# Fitting an antibody to a hydrophobic patch ringed by charge

The site on this target, a response regulator receiver domain-containing protein from Polaribacter, mixes two kinds of chemistry. A helix presents methionine and phenylalanine among acidic and basic side chains, with polar loops nearby. An antibody Fv has to cover the greasy surface while leaving the surrounding charges either paired or solvated.

Target sequence: MLQKKVKILLIENDEMEIFKFKRALSSKFSDFTIIFANNGKEALSILENCFPDIILLDLNMPDINGFDFLTNVKNLSQIKHIPIIVLTTSNNINDIKKCYKLGIAGYLLKSLNDEDYLIKINKIMKYWSVNDFIRK

Starting Fv: VH: QVQLVQSGAEVKKPGASVKVSCKASGYSLISILIHWVRQAPGQGLEWMGRINYSLGDTKYAPRLQDRVTMTRDTSTSTVYMELSSLRSEDTAVYYCARSHVDMFSIDYWGQGTTVTVSS VL: DVVMTQSPLSLPVTLGQPASISCKSSQSLLVLLTVSFLNWFQQRPGQSPRRLIYEASIRASGVPDRFSGSGSGTDFTLKISRVEAEDVGVYYCMQSFQRPWTFGQGTRLEIK

A model of the two together, with the target as the first chain:
């Protein structure tokens, strides 16, 4: 059976950050598809019927913060296996520790400049493009 | 074909409010932003704000944020813009316009709704 | 707010001749080193605006190839290679880099 494109769920409330991610990915990678959620509540609703291969999560969201999302996913047997990569502006060591305790697959600081952002996105996507995923 | 159909012209007195509707057809409203842009007679265009149709969250131009309210009705595929405390300088054509949440460009415009504020 | 300045504000053109409209922003519209959030709209007399160009240089679907956009950062140009009668109207640039989105003053294109 042919390998399907890698499905990414991007959880991000900032329209500019969504644009940057989509553009950075599409300029160099054709093997990915992206589903967007503007907050953790929308993301959990999507996850009821859609099973992405990986999740990219911004911790700083209104209404439901990223830690609440991580806790909810950890407790759901059907989706707790999905690797979650945090991409956030928080450089707080306590946030990093808390996220890894909740079982994330990576923690990446969002870059202040666009060149570094592009480098980081390229490195993340190169790694995950060669991964095997649990697919149902 | 994408269409944004707006409600008809309105004549209002100073101090009143106006509520303009914008009904979307011909596409899915998932991941769509509806913007409102106005054009005073003989003048340019002014962005008033936008609403995320799916989520209902809004962003308003700071100059108008105390007077403008945007809402949506998902059962009728309709977005509303309400402008309160009307003044004569609010006389304009009011447009609704569409973009995708992951695009920073307006791709379709409604036909416009003329609002006249006169004493 | 980002200030958008168009020139000229009035542009009489002979049919079949080229036209050029300048738009300048008070700050850079550049994102990811390569994308400028600059849009061009055409408003024919009595009509709603219509998108011509987005991301400074990408022609919208259904827009004739005689329209082209160029520029990056703060300085942008809309060109019409050969003006036709249907091109009469007002042309607006708009930045979509930061809220509130803002428009240039408009350039009125007329056939002389």
């Amino acid at each position: 059976m042919l390998q399907k494109k890698v499905k990414i769920l991007l959880i991000e409330n900032d329209e500019m950050e969504i644009f940057k991610f989509k553009r950075a990915l599409s300029s160099k990678f054709s093997d990915f598809t992206i589903i967007f959620a503007n907050n953790g509540k929308e993301a959990l609703s999507i996850l009821e019927n859609c099973f992405p291969d990986i999740i990219l999560l911004d911790l700083n969201m209104p209404d439901i913060n990223g830690f609440d999302f991580l806790t909810n996913v950890k407790n759901l047997s059907q989706i707790k296996h999905i690797p979650i990569i945090v991409l956030t502006t928080s450089n707080n060591i306590n946030d990093i520790k808390k996220c890894y305790k909740l079982g994330i697959a990576g923690y990446l600081l969002k870059s202040l400049n666009d060149e570094d952002y592009l480098i980081k996105i390229n490195k993340i996507m190169k790694y995950w493009s060669v991964n095997d995923f649990i697919r149902k | 074909q994408v269409q944004l159909v707006q409600s008809g012209a309105e004549v209002k007195k100073p101090g009143a409010s106006v509520k303009v509707s914008c009904k979307a057809s011909g596409y899915s409203l998932i991941s769509i932003l509806i913007h409102w842009v106005r054009q005073a007679p003989g003048q340019g265009l002014e962005w008033m704000g936008r609403i995320n149709y799916s989520l209902g969250d809004t962003k308003y131009a700071p100059r108008l944020q105390d007077r403008v309210t945007m809402t949506r009705d998902t059962s009728t595929s309709t977005v509303y813009m309400e402008l309160s405390s009307l003044r004569s300088e609010d006389t304009a054509v009011y447009y609704c316009a569409r973009s995708h949440v992951d695009m920073f460009s307006i791709d379709y415009w409604g036909q416009g709704t003329t609002v006249t504020v006169s004493s | 707010d980002v200030v958008m300045t168009q020139s000229p504000l009035s542009l009489p053109v002979t049919l079949g001749q080229p036209a050029s409209i300048s738009c300048k922003s008070s700050q850079s519209l550049l994102v990811l080193l390569t994308v400028s959030f600059l849009n061009w709209f055409q408003q024919r007399p009595g009509q709603s605006p219509r998108r011509l160009i987005y991301e400074a240089s990408i022609r919208a679907s259904g827009v004739p190839d005689r329209f082209s956009g160029s520029g990056s950062g703060t300085d942008f140009t809309l060109k019409i290679s050969r003006v036709e009668a249907e091109d009469v109207g007002v042309y607006y640039c708009m930045q979509s880099f930061q809220r509130p989105w803002t428009f240039g003053q408009g350039t009125r294109l007329e056939i002389k």

All structures and binding effects here are predicted by computation, and none is measured. HC and LC mark the antibody's heavy and light chains, and numbering runs sequentially along each chain. Each design is compared with the parent sequence, the best so far, which changes only when a design outranks it.

## 1. LC L32→Q

LC L32, in CDR-L1, lies against target K20, R23, D114, Y117 and L118, and its backbone hydrogen-bonds to D114. With glutamine, the design ranks far worse. No reliable bound pose emerges, so new contacts cannot be read. A polar amide is probably a poor substitute in this largely nonpolar niche.

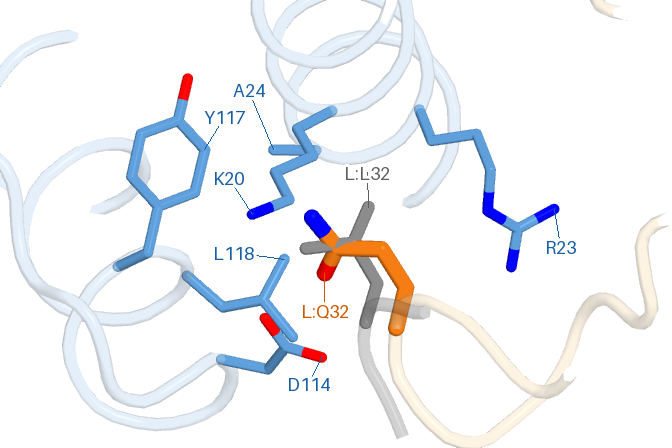
LC L32→Q, with the old side chain gray, the new one orange, and target K20, R23, A24, D114, Y117 and L118 blue. Only one of the repeated predictions is pictured each time, with dashes for its possible hydrogen bonds; the text counts only contacts that most of the models share.

## 2. HC F104→L

In CDR-H3, HC F104 covers target E15, M16 and F19. The leucine variant is predicted to bind more tightly and becomes the parent sequence. Leucine keeps the same partners, while LC E55 gains packing against target F19 and LC L33 loses it against target D114. A smaller, still hydrophobic side chain may let the surfaces settle together more comfortably.

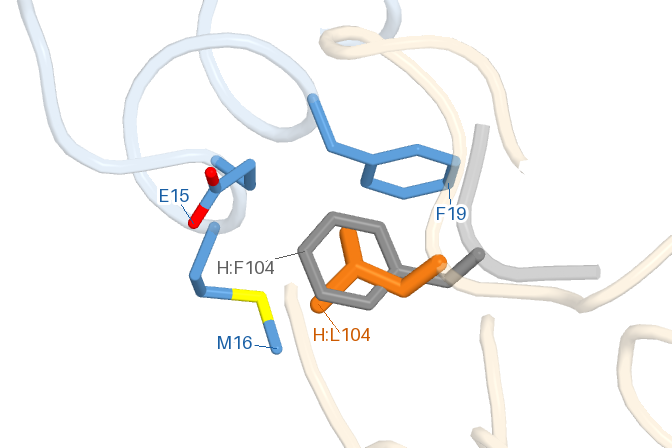
HC F104→L beside target E15, M16 and F19.

## 3. HC N52→D

HC N52, in CDR-H2, hydrogen-bonds to target N38. Predicted affinity falls with aspartate, which only grazes N38. The two side chains are nearly the same shape, so the likely cost is the missing amide donor or the added negative charge.

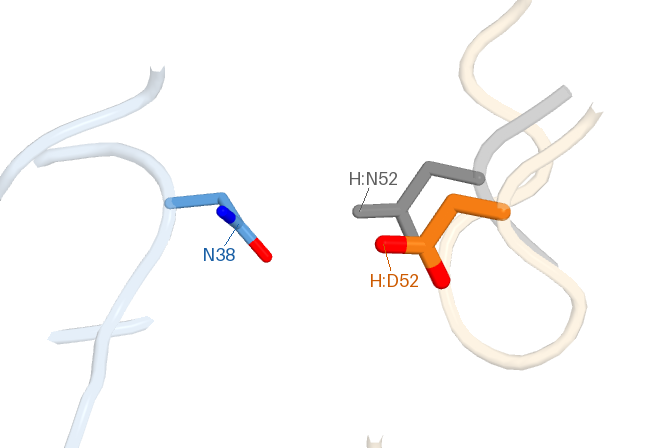
HC N52→D beside target N38.

## 4. HC S31→N and LC F37→L

HC S31, in CDR-H1, has no persistent target contact, while LC F37, in CDR-L1, rests on target M16 and F19. The modelled interface improves, and both mutations are carried forward. The asparagine brushes target F36, N38 and E42, the leucine retains M16 and F19, and LC L32 picks up target A24. Longer reach at the rim or an easier central fit could explain the gain, but neither mutation is tested alone.

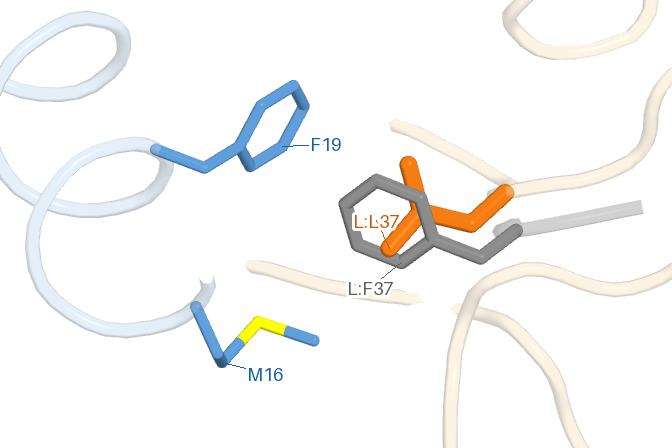
LC F37→L beside target M16 and F19.

## 5. LC L30→N

LC L30, in CDR-L1, makes only glancing contact with target D114. Asparagine is predicted to be neutral, and the parent sequence stands. The new side chain finds no lasting partner, which suggests that this position contributes little.

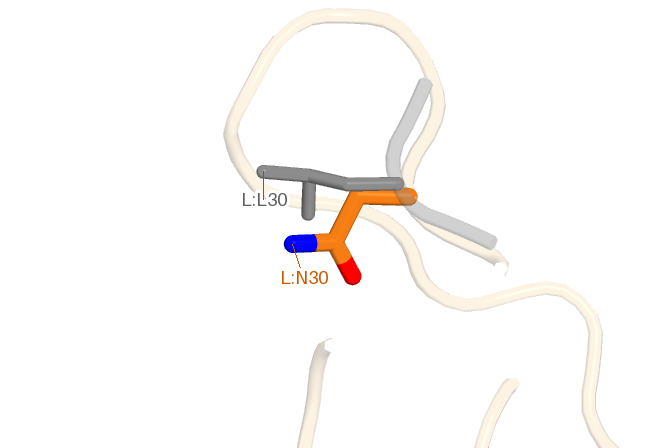
LC L30→N, with no target residue near enough to draw.

## 6. LC L32→M

LC L32 now sits among target K20, R23, A24, D114, Y117 and L118. With methionine, the design ranks about the same. The backbone hydrogen bond and all the packing except A24 survive, although LC L37 loses target M16. Set beside glutamine, this suggests that hydrophobic character matters more here than exact shape.

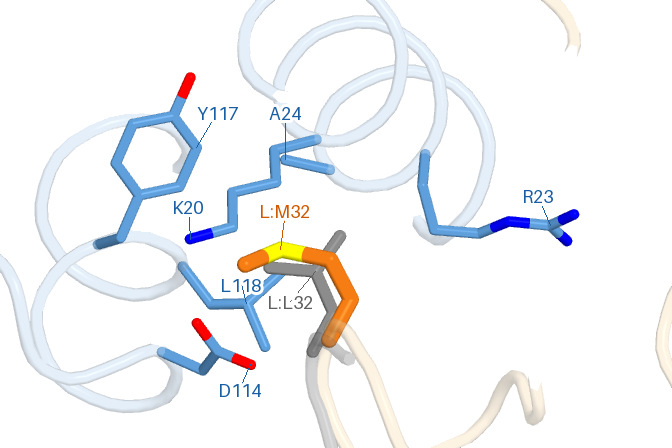
LC L32→M among target K20, R23, A24, D114, Y117 and L118.

## 7. HC L55→K

HC L55, in CDR-H2, leans on target N38. Lysine leaves predicted affinity essentially unchanged. It keeps N38 and reaches target E42 to form a salt bridge, while LC L33 regains target D114. An ion pair at the rim may only just repay the cost of desolvating and ordering a lysine.

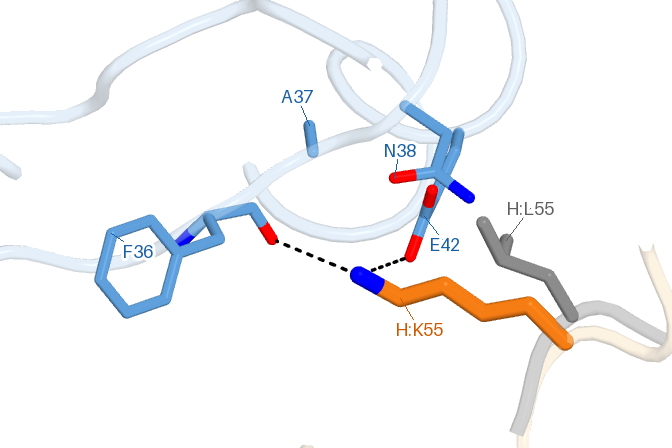
HC L55→K near target F36, A37, N38 and E42, with the old binder superimposed on the new pose.

## 8. LC L33→I and LC L37→R

Within CDR-L1, LC L33 contacts target E115, and LC L37 covers target M16 and F19. The modelled interface deteriorates sharply, and the antibody can no longer be placed with confidence. A charge driven against the hydrophobic patch is the more plausible cause, though the isoleucine's share cannot be separated out.

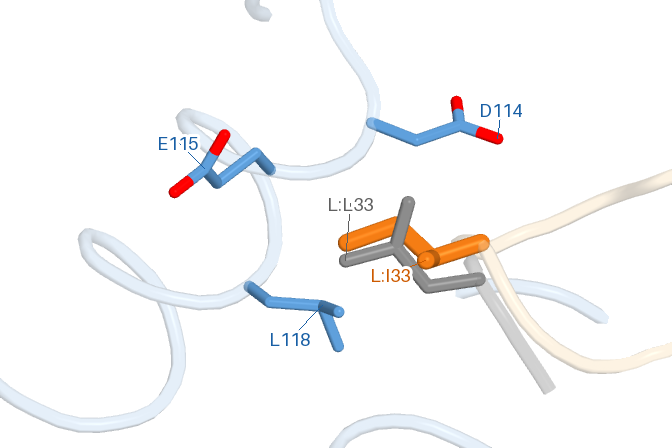
LC L33→I near target D114, E115 and L118.

## 9. HC N31→R

HC N31 only skims target F36, N38 and E42. The arginine design ranks level with the parent sequence, so asparagine stays. Arginine lies against F36, hydrogen-bonds to its backbone and forms a salt bridge with E42. However, LC L33 loses target E115 and LC L37 loses target M16, so gains on one chain may be cancelled on the other.

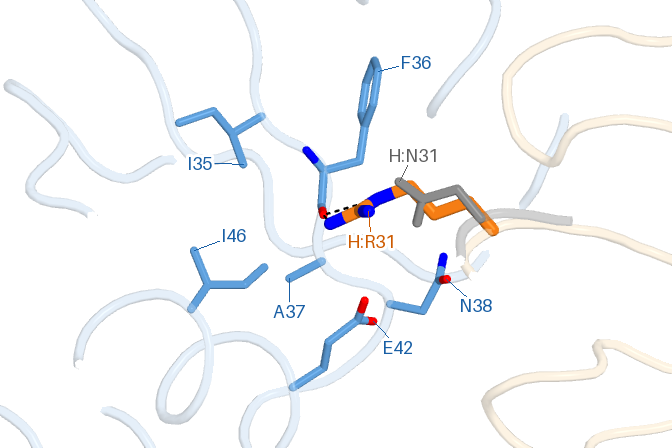
HC N31→R near target F36, N38, E42 and their neighbours.

## 10. LC L37→Y

LC L37, seated on target M16 and F19, is now mutated alone. The tyrosine variant is predicted to bind far more weakly and yields no trustworthy pose. Phenylalanine was accommodated here earlier, so the ring alone is an unlikely explanation. The hydroxyl probably adds length and polarity where neither fits.

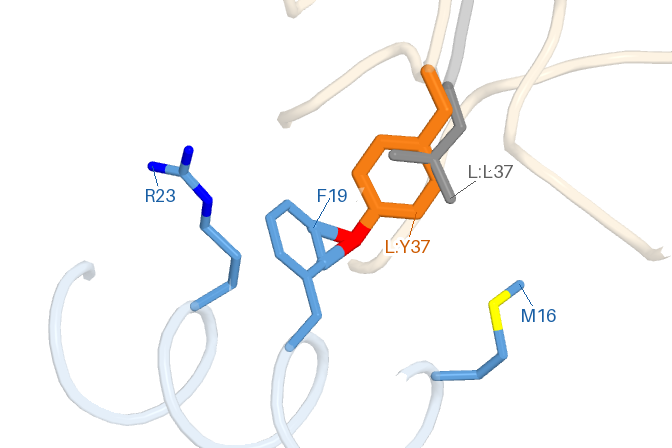
LC L37→Y beside target M16, F19 and R23.

## 11. HC R50→N

HC R50, in CDR-H2, forms a salt bridge with target E15. Predicted affinity holds steady with asparagine. The shorter side chain hardly reaches E15, and HC D57 comes close to the like-charged target D63. Both changes look unfavorable, so the contacts do not explain the tolerance.

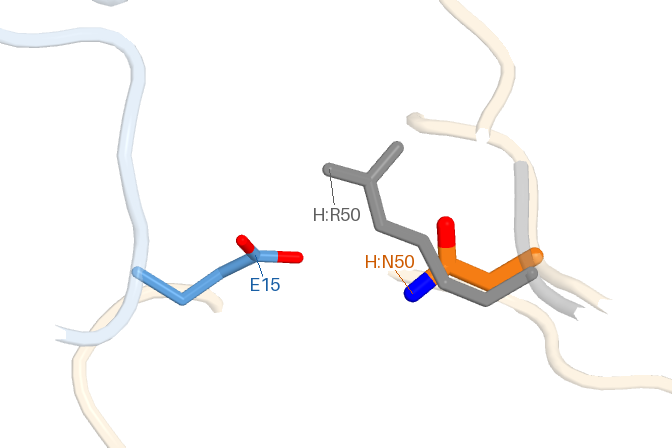
HC R50→N beside target E15.

## 12. LC L33→K

LC L33 rests against target E115, next to the equally acidic D114. The mutation is predicted to be neutral. Lysine gives up that packing and merely brushes D114 without forming a salt bridge, perhaps because its charge remains in solvent.

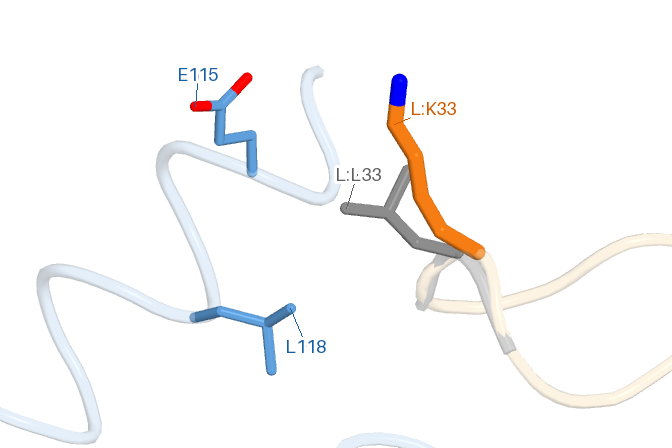
LC L33→K near target E115 and L118.

## 13. HC L55→S

HC L55 still offers a nonpolar surface to the amide of target N38. Serine is predicted to be beneficial and enters the parent sequence. It keeps the contact and adds a hydrogen bond to N38. Elsewhere, HC N31 and HC V101 close onto target F36, and LC F97 meets target M16. A short polar side chain may allow a closer approach than either leucine or lysine.

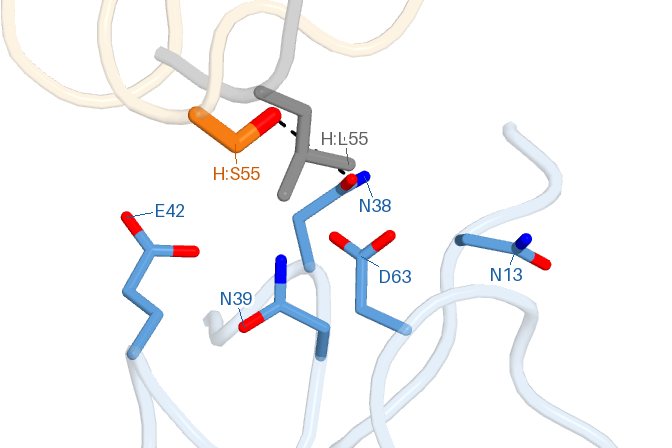
HC L55→S among target N13, N38, N39, E42 and D63.

## 14. LC S96→G

LC S96, in CDR-L3, is at the very edge of contact with target M16. Glycine makes no appreciable difference to the ranking. The same marginal contact remains, suggesting that the serine hydroxyl does little for the interface.

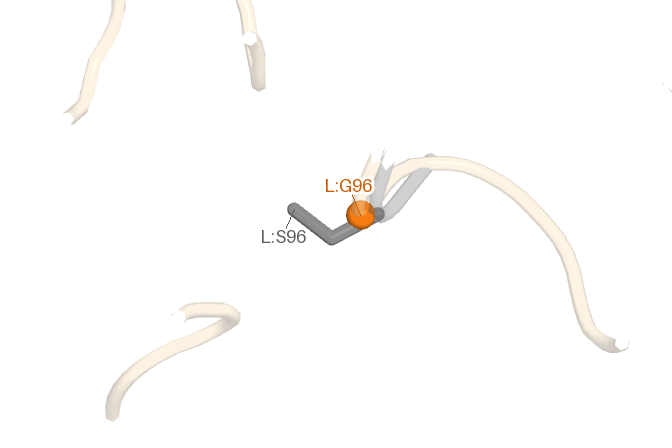
LC S96→G, with no target residue within drawing distance.

## 15. HC L104→E

HC L104 lies across target E15, M16 and F19. Glutamate is predicted to be deleterious. It keeps those partners and even hydrogen-bonds to the M16 backbone, but LC F97 loses its contact with M16. Burying a carboxylate beside the acidic E15 probably costs more than the new bond returns.

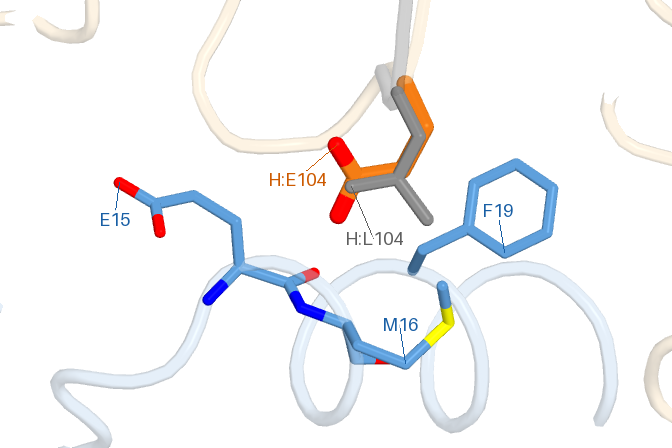
HC L104→E beside target E15, M16 and F19.

## 16. HC S54→Y and LC E55→W

HC S54, in CDR-H2, scarcely reaches target E42, while LC E55, in CDR-L2, contacts target F19 and forms a salt bridge with target R23. The double mutant ranks alongside the parent sequence and is not kept. Tyrosine settles against E42, and tryptophan retains F19 without the salt bridge. A gain may offset a loss, or both mutations may matter little.

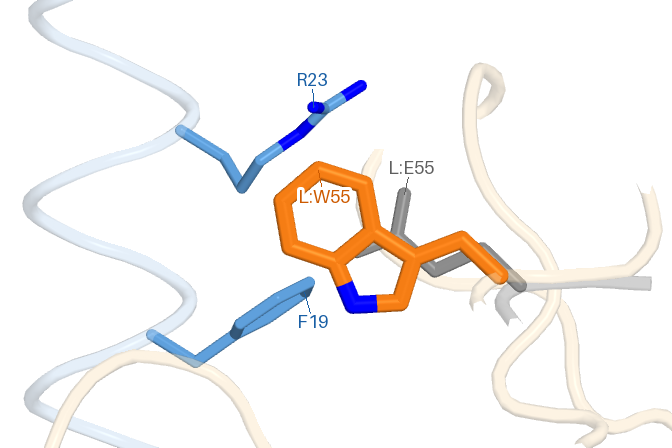
LC E55→W beside target F19 and R23.

## The best design and what the target favors

Design 13 is the best overall and ranks far better than the start. It carries HC S31→N, HC L55→S, HC F104→L and LC F37→L.

Its sequence: VH: QVQLVQSGAEVKKPGASVKVSCKASGYSLINILIHWVRQAPGQGLEWMGRINYSSGDTKYAPRLQDRVTMTRDTSTSTVYMELSSLRSEDTAVYYCARSHVDMLSIDYWGQGTTVTVSS VL: DVVMTQSPLSLPVTLGQPASISCKSSQSLLVLLTVSLLNWFQQRPGQSPRRLIYEASIRASGVPDRFSGSGSGTDFTLKISRVEAEDVGVYYCMQSFQRPWTFGQGTRLEIK

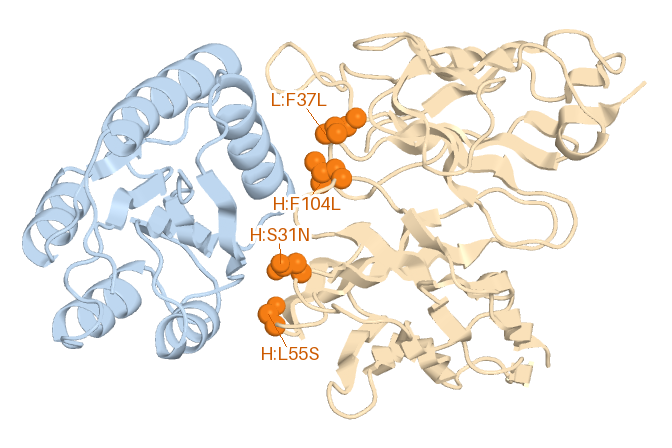
The whole final complex, with the target pale blue, the binder pale orange and side chains that differ from the start as orange spheres.

The predictions favor moderately sized aliphatic side chains over target M16 and F19. HC L104 and LC L37 carry this patch, supported by LC V31, V35 and F97. LC position 32 needs a hydrophobe too, either leucine or methionine, for the niche between target K20, R23, Y117 and L118. At target N38, the preference shifts to small, neutral hydrogen-bonding groups, as in HC N52 and HC S55, while HC N31 and HC V101 cover nearby target F36.

Salt bridges line the rim: HC R50 with target E15, LC R99 with target D14 and E15, HC D102 with target K22, and LC E55 with target R23. Yet the HC R50 bridge appears dispensable, and new bridges to target E42 bring no predicted gain. The models argue against a polar side chain at LC 32, tyrosine and probably arginine at LC 37, and a carboxylate at HC 52 or HC 104. Throughout, they favor matching the local size and polarity over simply adding contacts.